# An antibody Fv against RuvB

The target was a segment of RuvB, the bacterial ATP-dependent helicase that drives Holliday junction migration.

Target sequence: MDRQILCVLMDKFGGGPVGAASLAVAVGEERQTLEEVHEPYLIQIGFLKRTPQGRVATPHAFKHLGKPLTTGTDQPRLL

Starting design: VH: QVQLVQSGAEVKKPGSSVKVSCKASGYTYANFRINWVRQAPGQGLEWMGRVVLYSGFTDYAEKFKKRVTITADKSTSTAYMELSSLRSEDTAVYYCARNKYGTKGLAYWGQGTLVTVSS VL: EIVLTQSPDFQSVTPKEKVTITCSANSAVDGVYWYQQKPDQSPKLWVHGDNKLESGVPSRFSGSGSGTDFTLTINSLEAEDAATYYCHHIDDFSSTFGGGTKVEIK

Computed backbone of the complex, before any changes:
Amino acid sequence: MDRQILCVLMDKFGGGPVGAASLAVAVGEERQTLEEVHEPYLIQIGFLKRTPQGRVATPHAFKHLGKPLTTGTDQPRLL
Amino acid sequence: QVQLVQSGAEVKKPGSSVKVSCKASGYTYANFRINWVRQAPGQGLEWMGRVVLYSGFTDYAEKFKKRVTITADKSTSTAYMELSSLRSEDTAVYYCARNKYGTKGLAYWGQGTLVTVSS
Amino acid sequence: EIVLTQSPDFQSVTPKEKVTITCSANSAVDGVYWYQQKPDQSPKLWVHGDNKLESGVPSRFSGSGSGTDFTLTINSLEAEDAATYYCHHIDDFSSTFGGGTKVEIK
């Protein structure tokens, strides 16, 4: 589930920002389950952020899933 | 530098199709969404749809979804917008645009492609 | 479907005067983005609805509002501010522009 959440976030929403309700529907999960069961862990391990504009995948999540990272002013930092 | 470079201006006849390209460069994430926005002469901005560059996943404006096809080629970092069954009211400048990481606002815009539909 | 209504469509304003542009949504939205467009140029992301200015945007610009009502303000109009301003709502599956507000120097 956690890998599926990150893949959906990246592939359907370009890594976000995306609202919790929209992400839950896209993953096929209840919003409450997403917010209370899956997101806390993904946030703890540094793969997901909650922002005022919605959920965003982190540079660590992109690297973990083997998504391309490039250099430049618009790129997420590598940590 | 992030750049969006679009294909050149086109003159088309009614009933034909046009395909506009948008090449992204300057060290961007491949998963960002490329948006297509048009502007008829003297008119406002009109969102047509968008594509996630790496996956090809699309969203379309209801107004355009029967006539527009938006695609992406991740190997060249290029998005395409094809509009079919052209009418004179489709005469417009067509822009591609994308967000920065972590925000939804369209921070980067292509130079625009003028499409003129005339008999 | 979200519809954004901008008001006014057009303003002719004396230099140094205040400009107020409104953007009203037909139902509550989480925010809007403001763009400046000058003739024959691409739009530029300018102000966020939470009053964050894009880099290089003068401090005379501000954005405010929430729910259905949003405002772009120029507190002392300069000649370089003559342009058309658009509000824009970005949904997770779609987006919508307002109709635009043209600002001219009187």
């Amino acid at each position: 589930m956690d890998r599926q959440i990150l893949c959906v976030l990246m592939d359907k929403f370009g890594g976000g920002p995306v609202g919790a309700a929209s992400l839950a529907v896209a993953v096929g999960e209840e919003r409450q389950t997403l917010e209370e069961v899956h997101e806390p862990y993904l946030i703890q391990i540094g793969f997901l952020k909650r922002t005022p504009q919605g959920r965003v995948a982190t540079p660590h999540a992109f690297k973990h899933l083997g998504k391309p990272l490039t250099t430049g002013t618009d790129q997420p930092r590598l940590l | 530098q992030v750049q969006l470079v679009q294909s050149g201006a086109e003159v088309k006849k009614p009933g034909s199709s046009v395909k506009v390209s948008c090449k992204a460069s300057g060290y961007t994430y491949a998963n960002f969404r490329i948006n297509w926005v048009r502007q008829a002469p003297g008119q406002g901005l009109e969102w047509m749809g968008r594509v996630v560059l790496y996956s090809g996943f699309t969203d379309y404006a209801e107004k355009f979804k029967k006539r527009v096809t938006i695609t992406a080629d991740k190997s060249t970092s290029t998005a395409y917008m094809e509009l079919s069954s052209l009418r004179s009211e489709d005469t417009a400048v067509y822009y591609c645009a994308r967000n920065k990481y972590g925000t939804k606002g369209l921070a980067y815009w292509g130079q625009g492609t003028l499409v003129t539909v005339s008999s | 479907e979200i519809v954004l209504t901008q008001s006014p469509d057009f303003q002719s304003v004396t230099p140094k005067e205040k400009v107020t542009i409104t953007c009203s949504a037909n139902s509550a939205v989480d925010g809007v983005y403001w763009y400046q467009q000058k003739p024959d140029q691409s739009p530029k992301l300018w102000v966020h609805g939470d009053n964050k200015l894009e880099s290089g945007v003068p401090s005379r610009f501000s954005g405010s509002g929430s729910g259905t009502d949003f405002t772009l303000t120029i507190n002392s109009l300069e000649a370089e501010d003559a342009a058309t301003y658009y509000c824009h709502h970005i949904d997770d599956f779609s987006s919508t522009f307002g109709g635009g507000t043209k600002v001219e120097i009187k």

The site ran from the helix ending at F13, past P17–S22 and the V56–A57 strand, to the tail beyond P68. Binder residues are marked HC (heavy chain) or LC (light chain), unmarked residues are the target's, and numbering is sequential along each chain. All structures and binding effects described here were predicted by computation, not measured.

Each trial modified the template, the best design so far, and was judged against it.

## The loops around the site

Trial 1 combined HC Y54W and HC F57R, at rings resting on P68 and K12, respectively. It underperformed the template in silico. No reliable pose emerged, though arginine beside K12 may have brought charge repulsion.

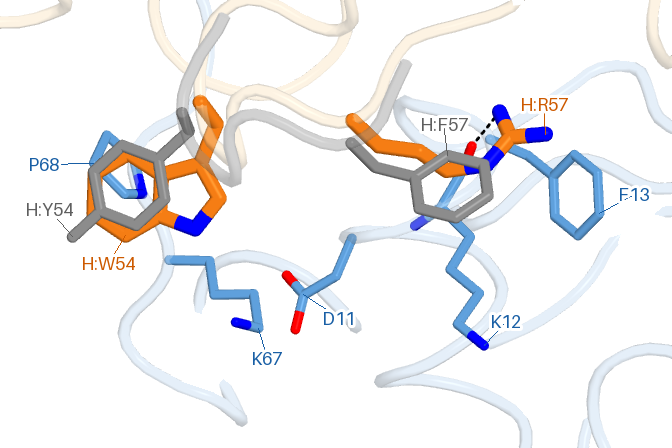
HC Y54W and HC F57R near D11, K12 and P68, with old side chains gray, new ones orange and target residues blue. Each close-up shows one of several predicted models, with close polar atoms joined by dashes; the description keeps to bonds found in a majority of the models.

In trial 2, HC Y29V replaced a ring lying against F62 and L69, while HC S55N replaced a serine hydrogen-bonded to the D11 backbone. The pair underperformed badly in silico. Its placement was uncertain, leaving the cause open.

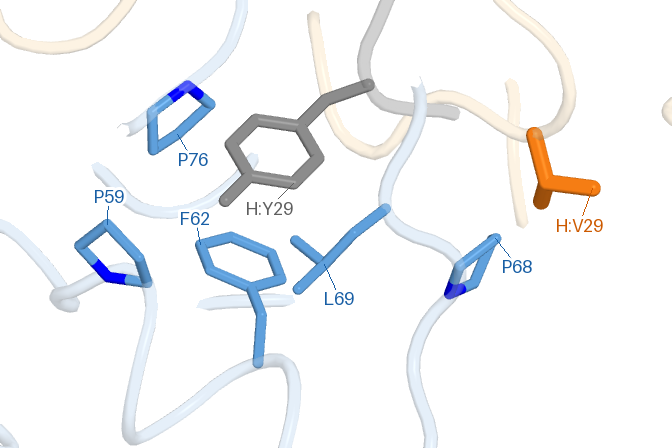
HC Y29V near F62 and L69, overlaid on the template's pose.

Trial 3 made HC Y101R and LC F93L. The tyrosine had touched V56 and bonded to the A57 backbone, and the phenylalanine had met F13 and S22. In silico, the variant underperformed by a wide margin. It found no dependable pose, perhaps for lack of one or both rings.

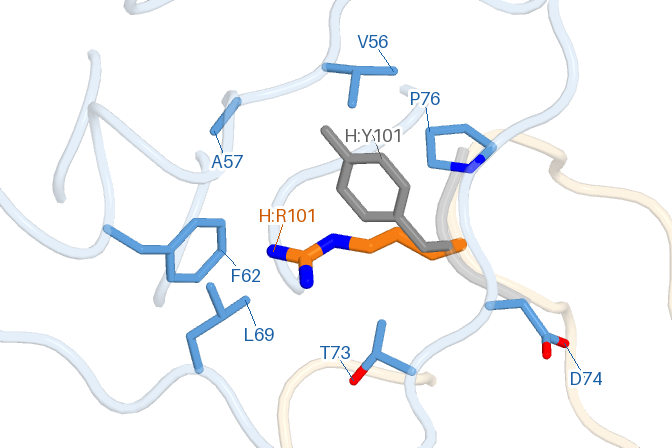
HC Y101R near V56, A57 and L69.

Trial 4 introduced HC Y27V and HC Y29I, where tyrosines had contacted T70 and T71, and F62 and L69, respectively. It outperformed the starting design in silico and became the template. HC I29 settled against P68, while HC V27 only grazed the tail. Smaller hydrophobic side chains may have accommodated the tail better.

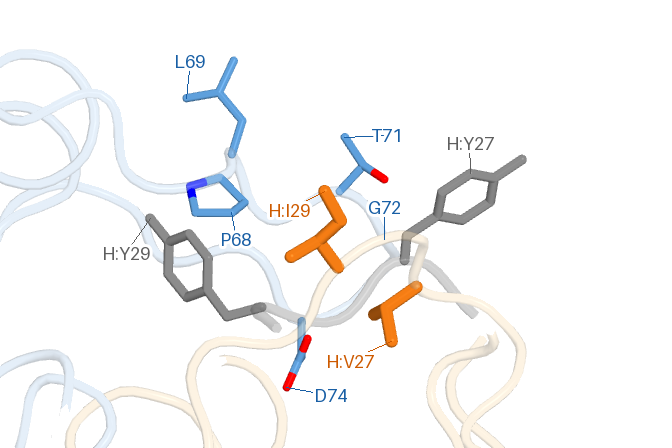
HC Y27V and HC Y29I near P68, T71 and D74, with the old binder overlaid on the new pose.

## CDR-H3 and the target's tail

Trial 5 paired HC K104R, at a lysine against P17, with HC Y108K, at a tyrosine now just brushing D74. Both were kept, as the design outperformed the template in silico. HC R104 retained P17 and added a hydrogen bond to the Q53 backbone, plausibly through its longer reach. HC K108 made little contact, though its charge suited D74.

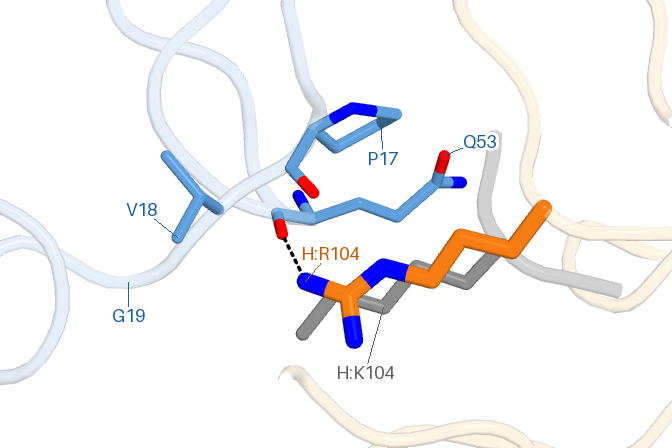
HC K104R near P17 and Q53.

HC R33P and HC K100Y made up trial 6. The arginine had bonded to the F13 and G16 backbones and leaned on F13 and G14, whereas the lysine scarcely reached G72. This pair outperformed the template in silico and was carried forward. HC P33 rested on G14, and HC Y100 lay along D74, Q75 and P76, bonding to the D74 backbone. The broader grip on the tail probably outweighed the lost bonds, although neither change was tested alone.

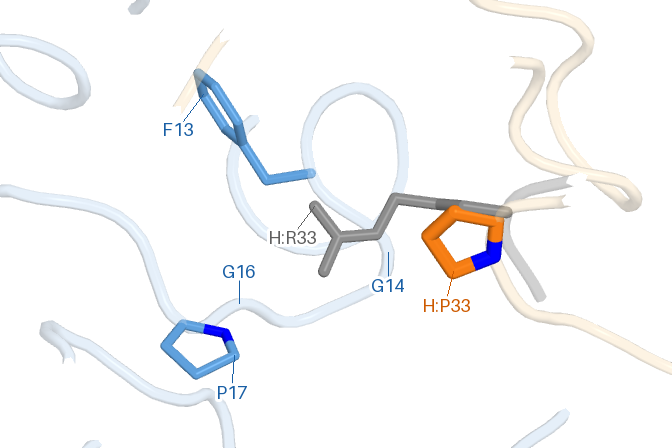
HC R33P near F13, G14 and G16.

Trial 7 applied the reversions HC Y100K and HC K108Y, removing the ring along D74–P76 and a lysine by then salt-bridged to D74. The result heavily underperformed in silico. The pose moved and both replacements merely skimmed D74, suggesting that the ring, the charge or both had anchored the tail.

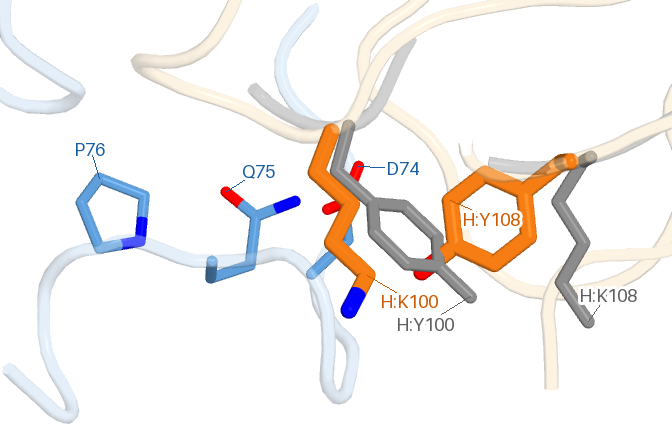
HC Y100K and HC K108Y near D74, Q75 and P76.

Trial 8 tested HC Y101W and LC H48D. The tyrosine now sat among V56, L69, T71 and L79, with bonds to A57 and Q75, while the framework histidine hardly touched R77. The variant roughly matched the template in silico and was not adopted. Tryptophan preserved those contacts and added P59, so the pocket apparently tolerated a larger ring. LC D48 only brushed Q53.

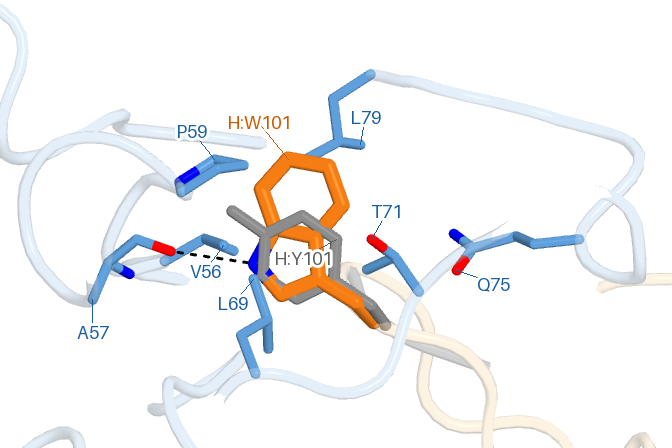
HC Y101W among V56, P59, L69 and L79.

In trial 9, HC Y101M altered the same pocket residue, and HC R104Q replaced the arginine against P17 and Q53. A large in silico underperformance followed. No pose could be trusted, but flexible methionine may have filled the pocket less well than a ring.

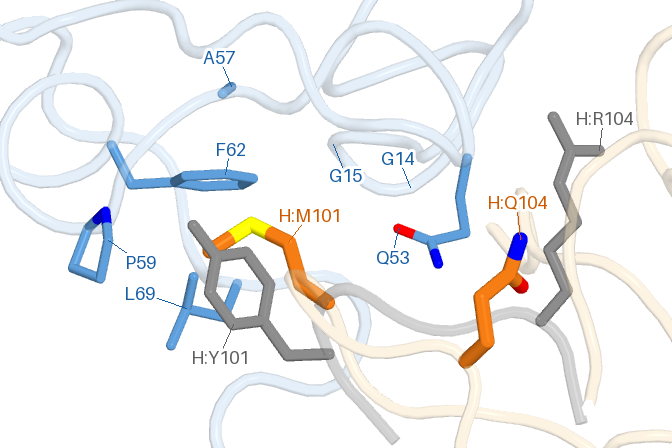
HC Y101M and HC R104Q near Q53, A57 and L69.

## CDR-L3 and the heavy-chain contacts

Trial 10 joined HC Y54F, at the ring on P68, with LC D92R. The aspartate had nestled against V18 and S22, hydrogen-bonding to S22 and the G19 backbone. The combination strongly underperformed in silico. HC F54 still met P68, but LC R92 lost both bonds and approached the like-charged K12, a likelier explanation.

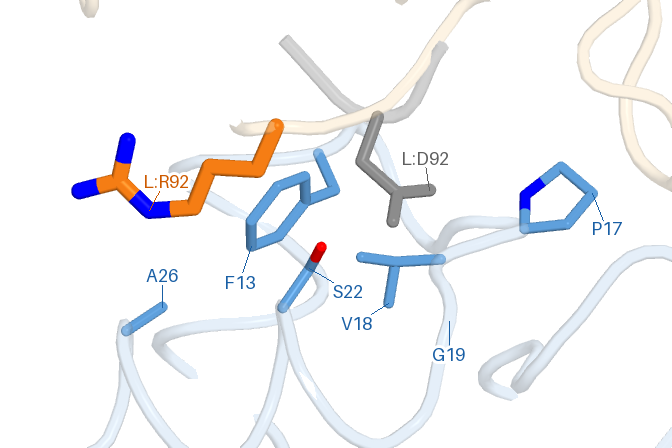
LC D92R near F13, G19 and S22.

Trial 11 took HC F32A, at a ring against T70, together with LC D92S at the G19–S22 contact. In silico it underperformed severely. The binder shifted, HC A32 held no lasting contact, and LC S92 touched only F13. Both replacements were probably too short to maintain the original contacts.

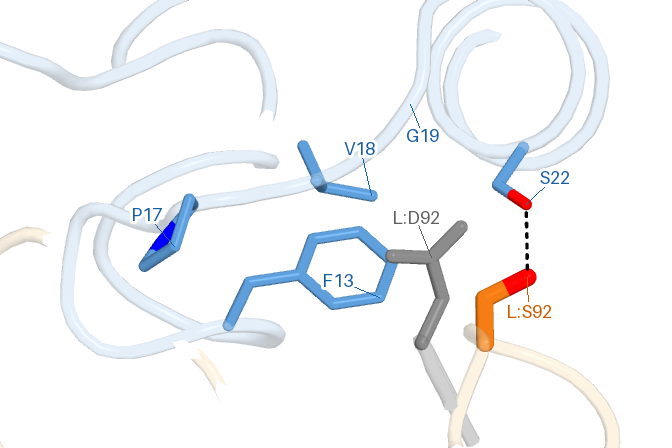
LC D92S near F13, G19 and S22.

For trial 12, HC F57K replaced the ring on D11 and K12, and LC D92W replaced the aspartate bonded to G19 and S22. This design underperformed the template greatly in silico. Its pose was unresolved, so repulsion from K12 and crowding near S22 remained conjectures.

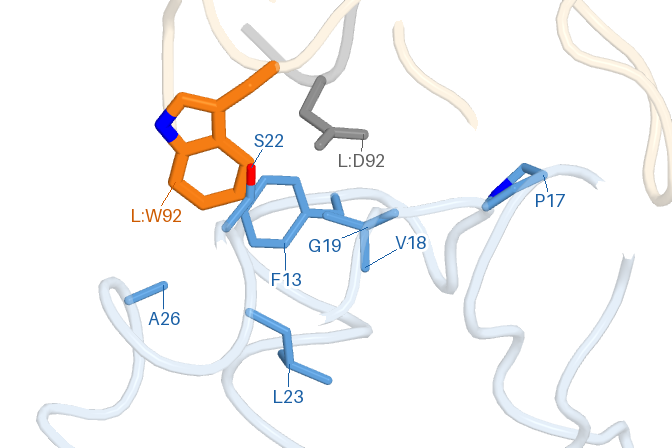
LC D92W near V18, G19 and S22, overlaid on the template's pose.

Trial 13 comprised HC F32I, again at T70, and HC G102K, at a glycine in faint contact with P17, Q53, V56 and L79. It markedly underperformed in silico. HC I32 barely reached T70, while HC K102 pressed on V56 close to K49. Reduced packing and charge repulsion could each have contributed.

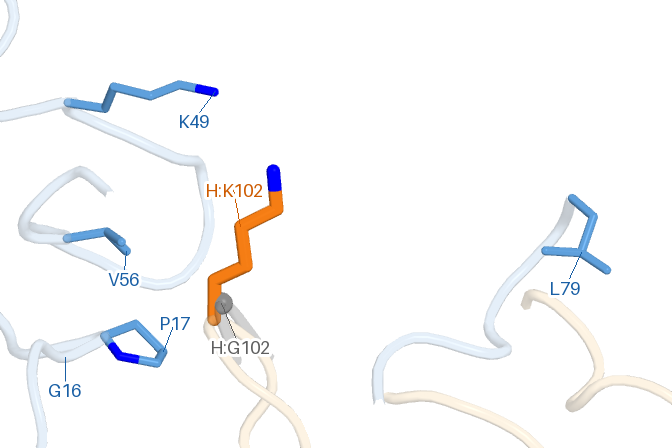
HC G102K near K49, V56 and L79.

Trial 14 brought HC Y101N to the V56 pocket and HC R104K to the P17–Q53 contact. The in silico underperformance was large. No credible pose formed. Since lysine had been tolerated in earlier templates, suspicion fell mainly on the small, polar asparagine.

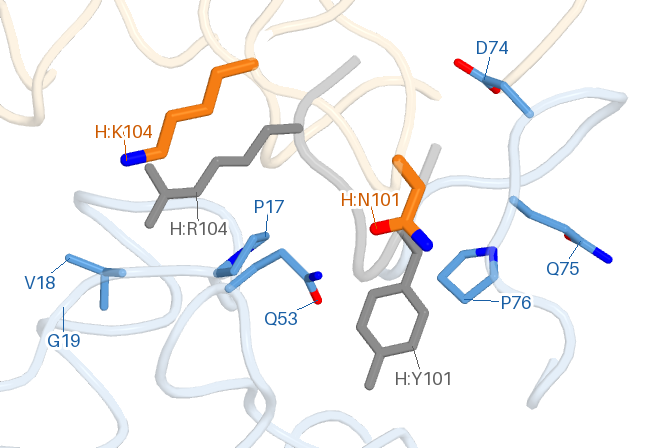
HC Y101N and HC R104K near P17, Q53 and Q75.

Trial 15 made HC F57M, against D11 and K12, and LC D92E, against V18, G19 and S22. The pair underperformed substantially in silico. Both replacements kept those contacts, leaving no clear local explanation, although HC Y101 lost its hold on T71 and Q75.

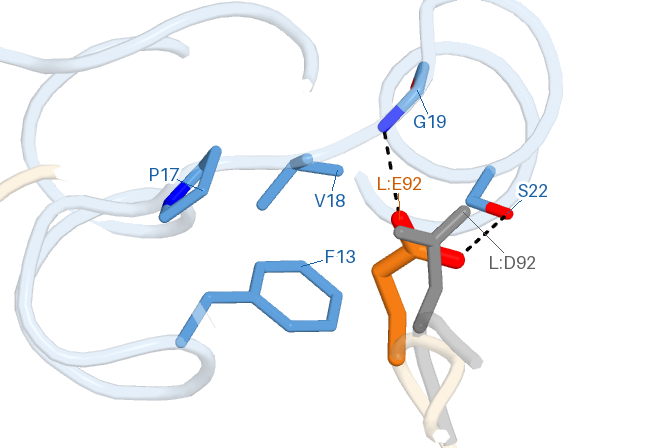
LC D92E near V18, G19 and S22.

## What RuvB wants from a binder

The best design came from trial 6 and carried HC Y27V, Y29I, R33P, K100Y, K104R and Y108K. It far outperformed the starting design in silico, with a confidently predicted interface.

Final design: VH: QVQLVQSGAEVKKPGSSVKVSCKASGVTIANFPINWVRQAPGQGLEWMGRVVLYSGFTDYAEKFKKRVTITADKSTSTAYMELSSLRSEDTAVYYCARNYYGTRGLAKWGQGTLVTVSS VL: EIVLTQSPDFQSVTPKEKVTITCSANSAVDGVYWYQQKPDQSPKLWVHGDNKLESGVPSRFSGSGSGTDFTLTINSLEAEDAATYYCHHIDDFSSTFGGGTKVEIK

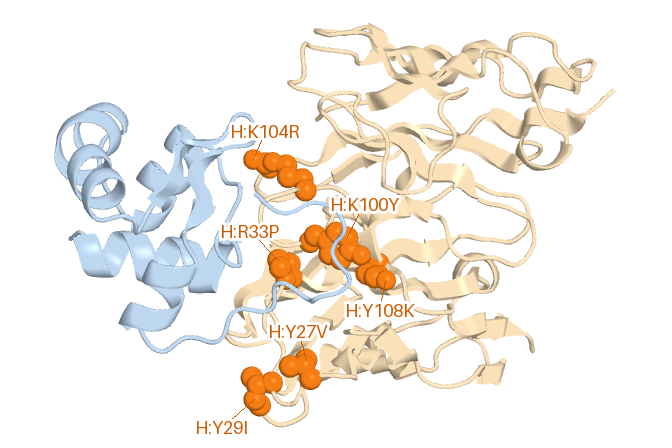
The final complex, with the target pale blue, the binder pale orange and side chains differing from the start as orange spheres.

The predictions favored rings in CDR-H3: tyrosine at HC 100 along D74–P76, and tyrosine or tryptophan at HC 101 between V56 and the tail. They also favored arginine at HC 104 for Q53, lysine at HC 108 for D74, and compact hydrophobic residues at HC 27, 29 and 33. Aspartate at LC 92 suited G19 and S22, and the best design retained serine at HC 55 and rings at HC 32, HC 54, HC 57 and LC 93.

The predictions disfavored positive charges near K12 or K49, non-aromatic residues at HC 101, and every replacement tried at LC 92, even glutamate. Because all changes came in pairs, these single-position preferences remained inferences.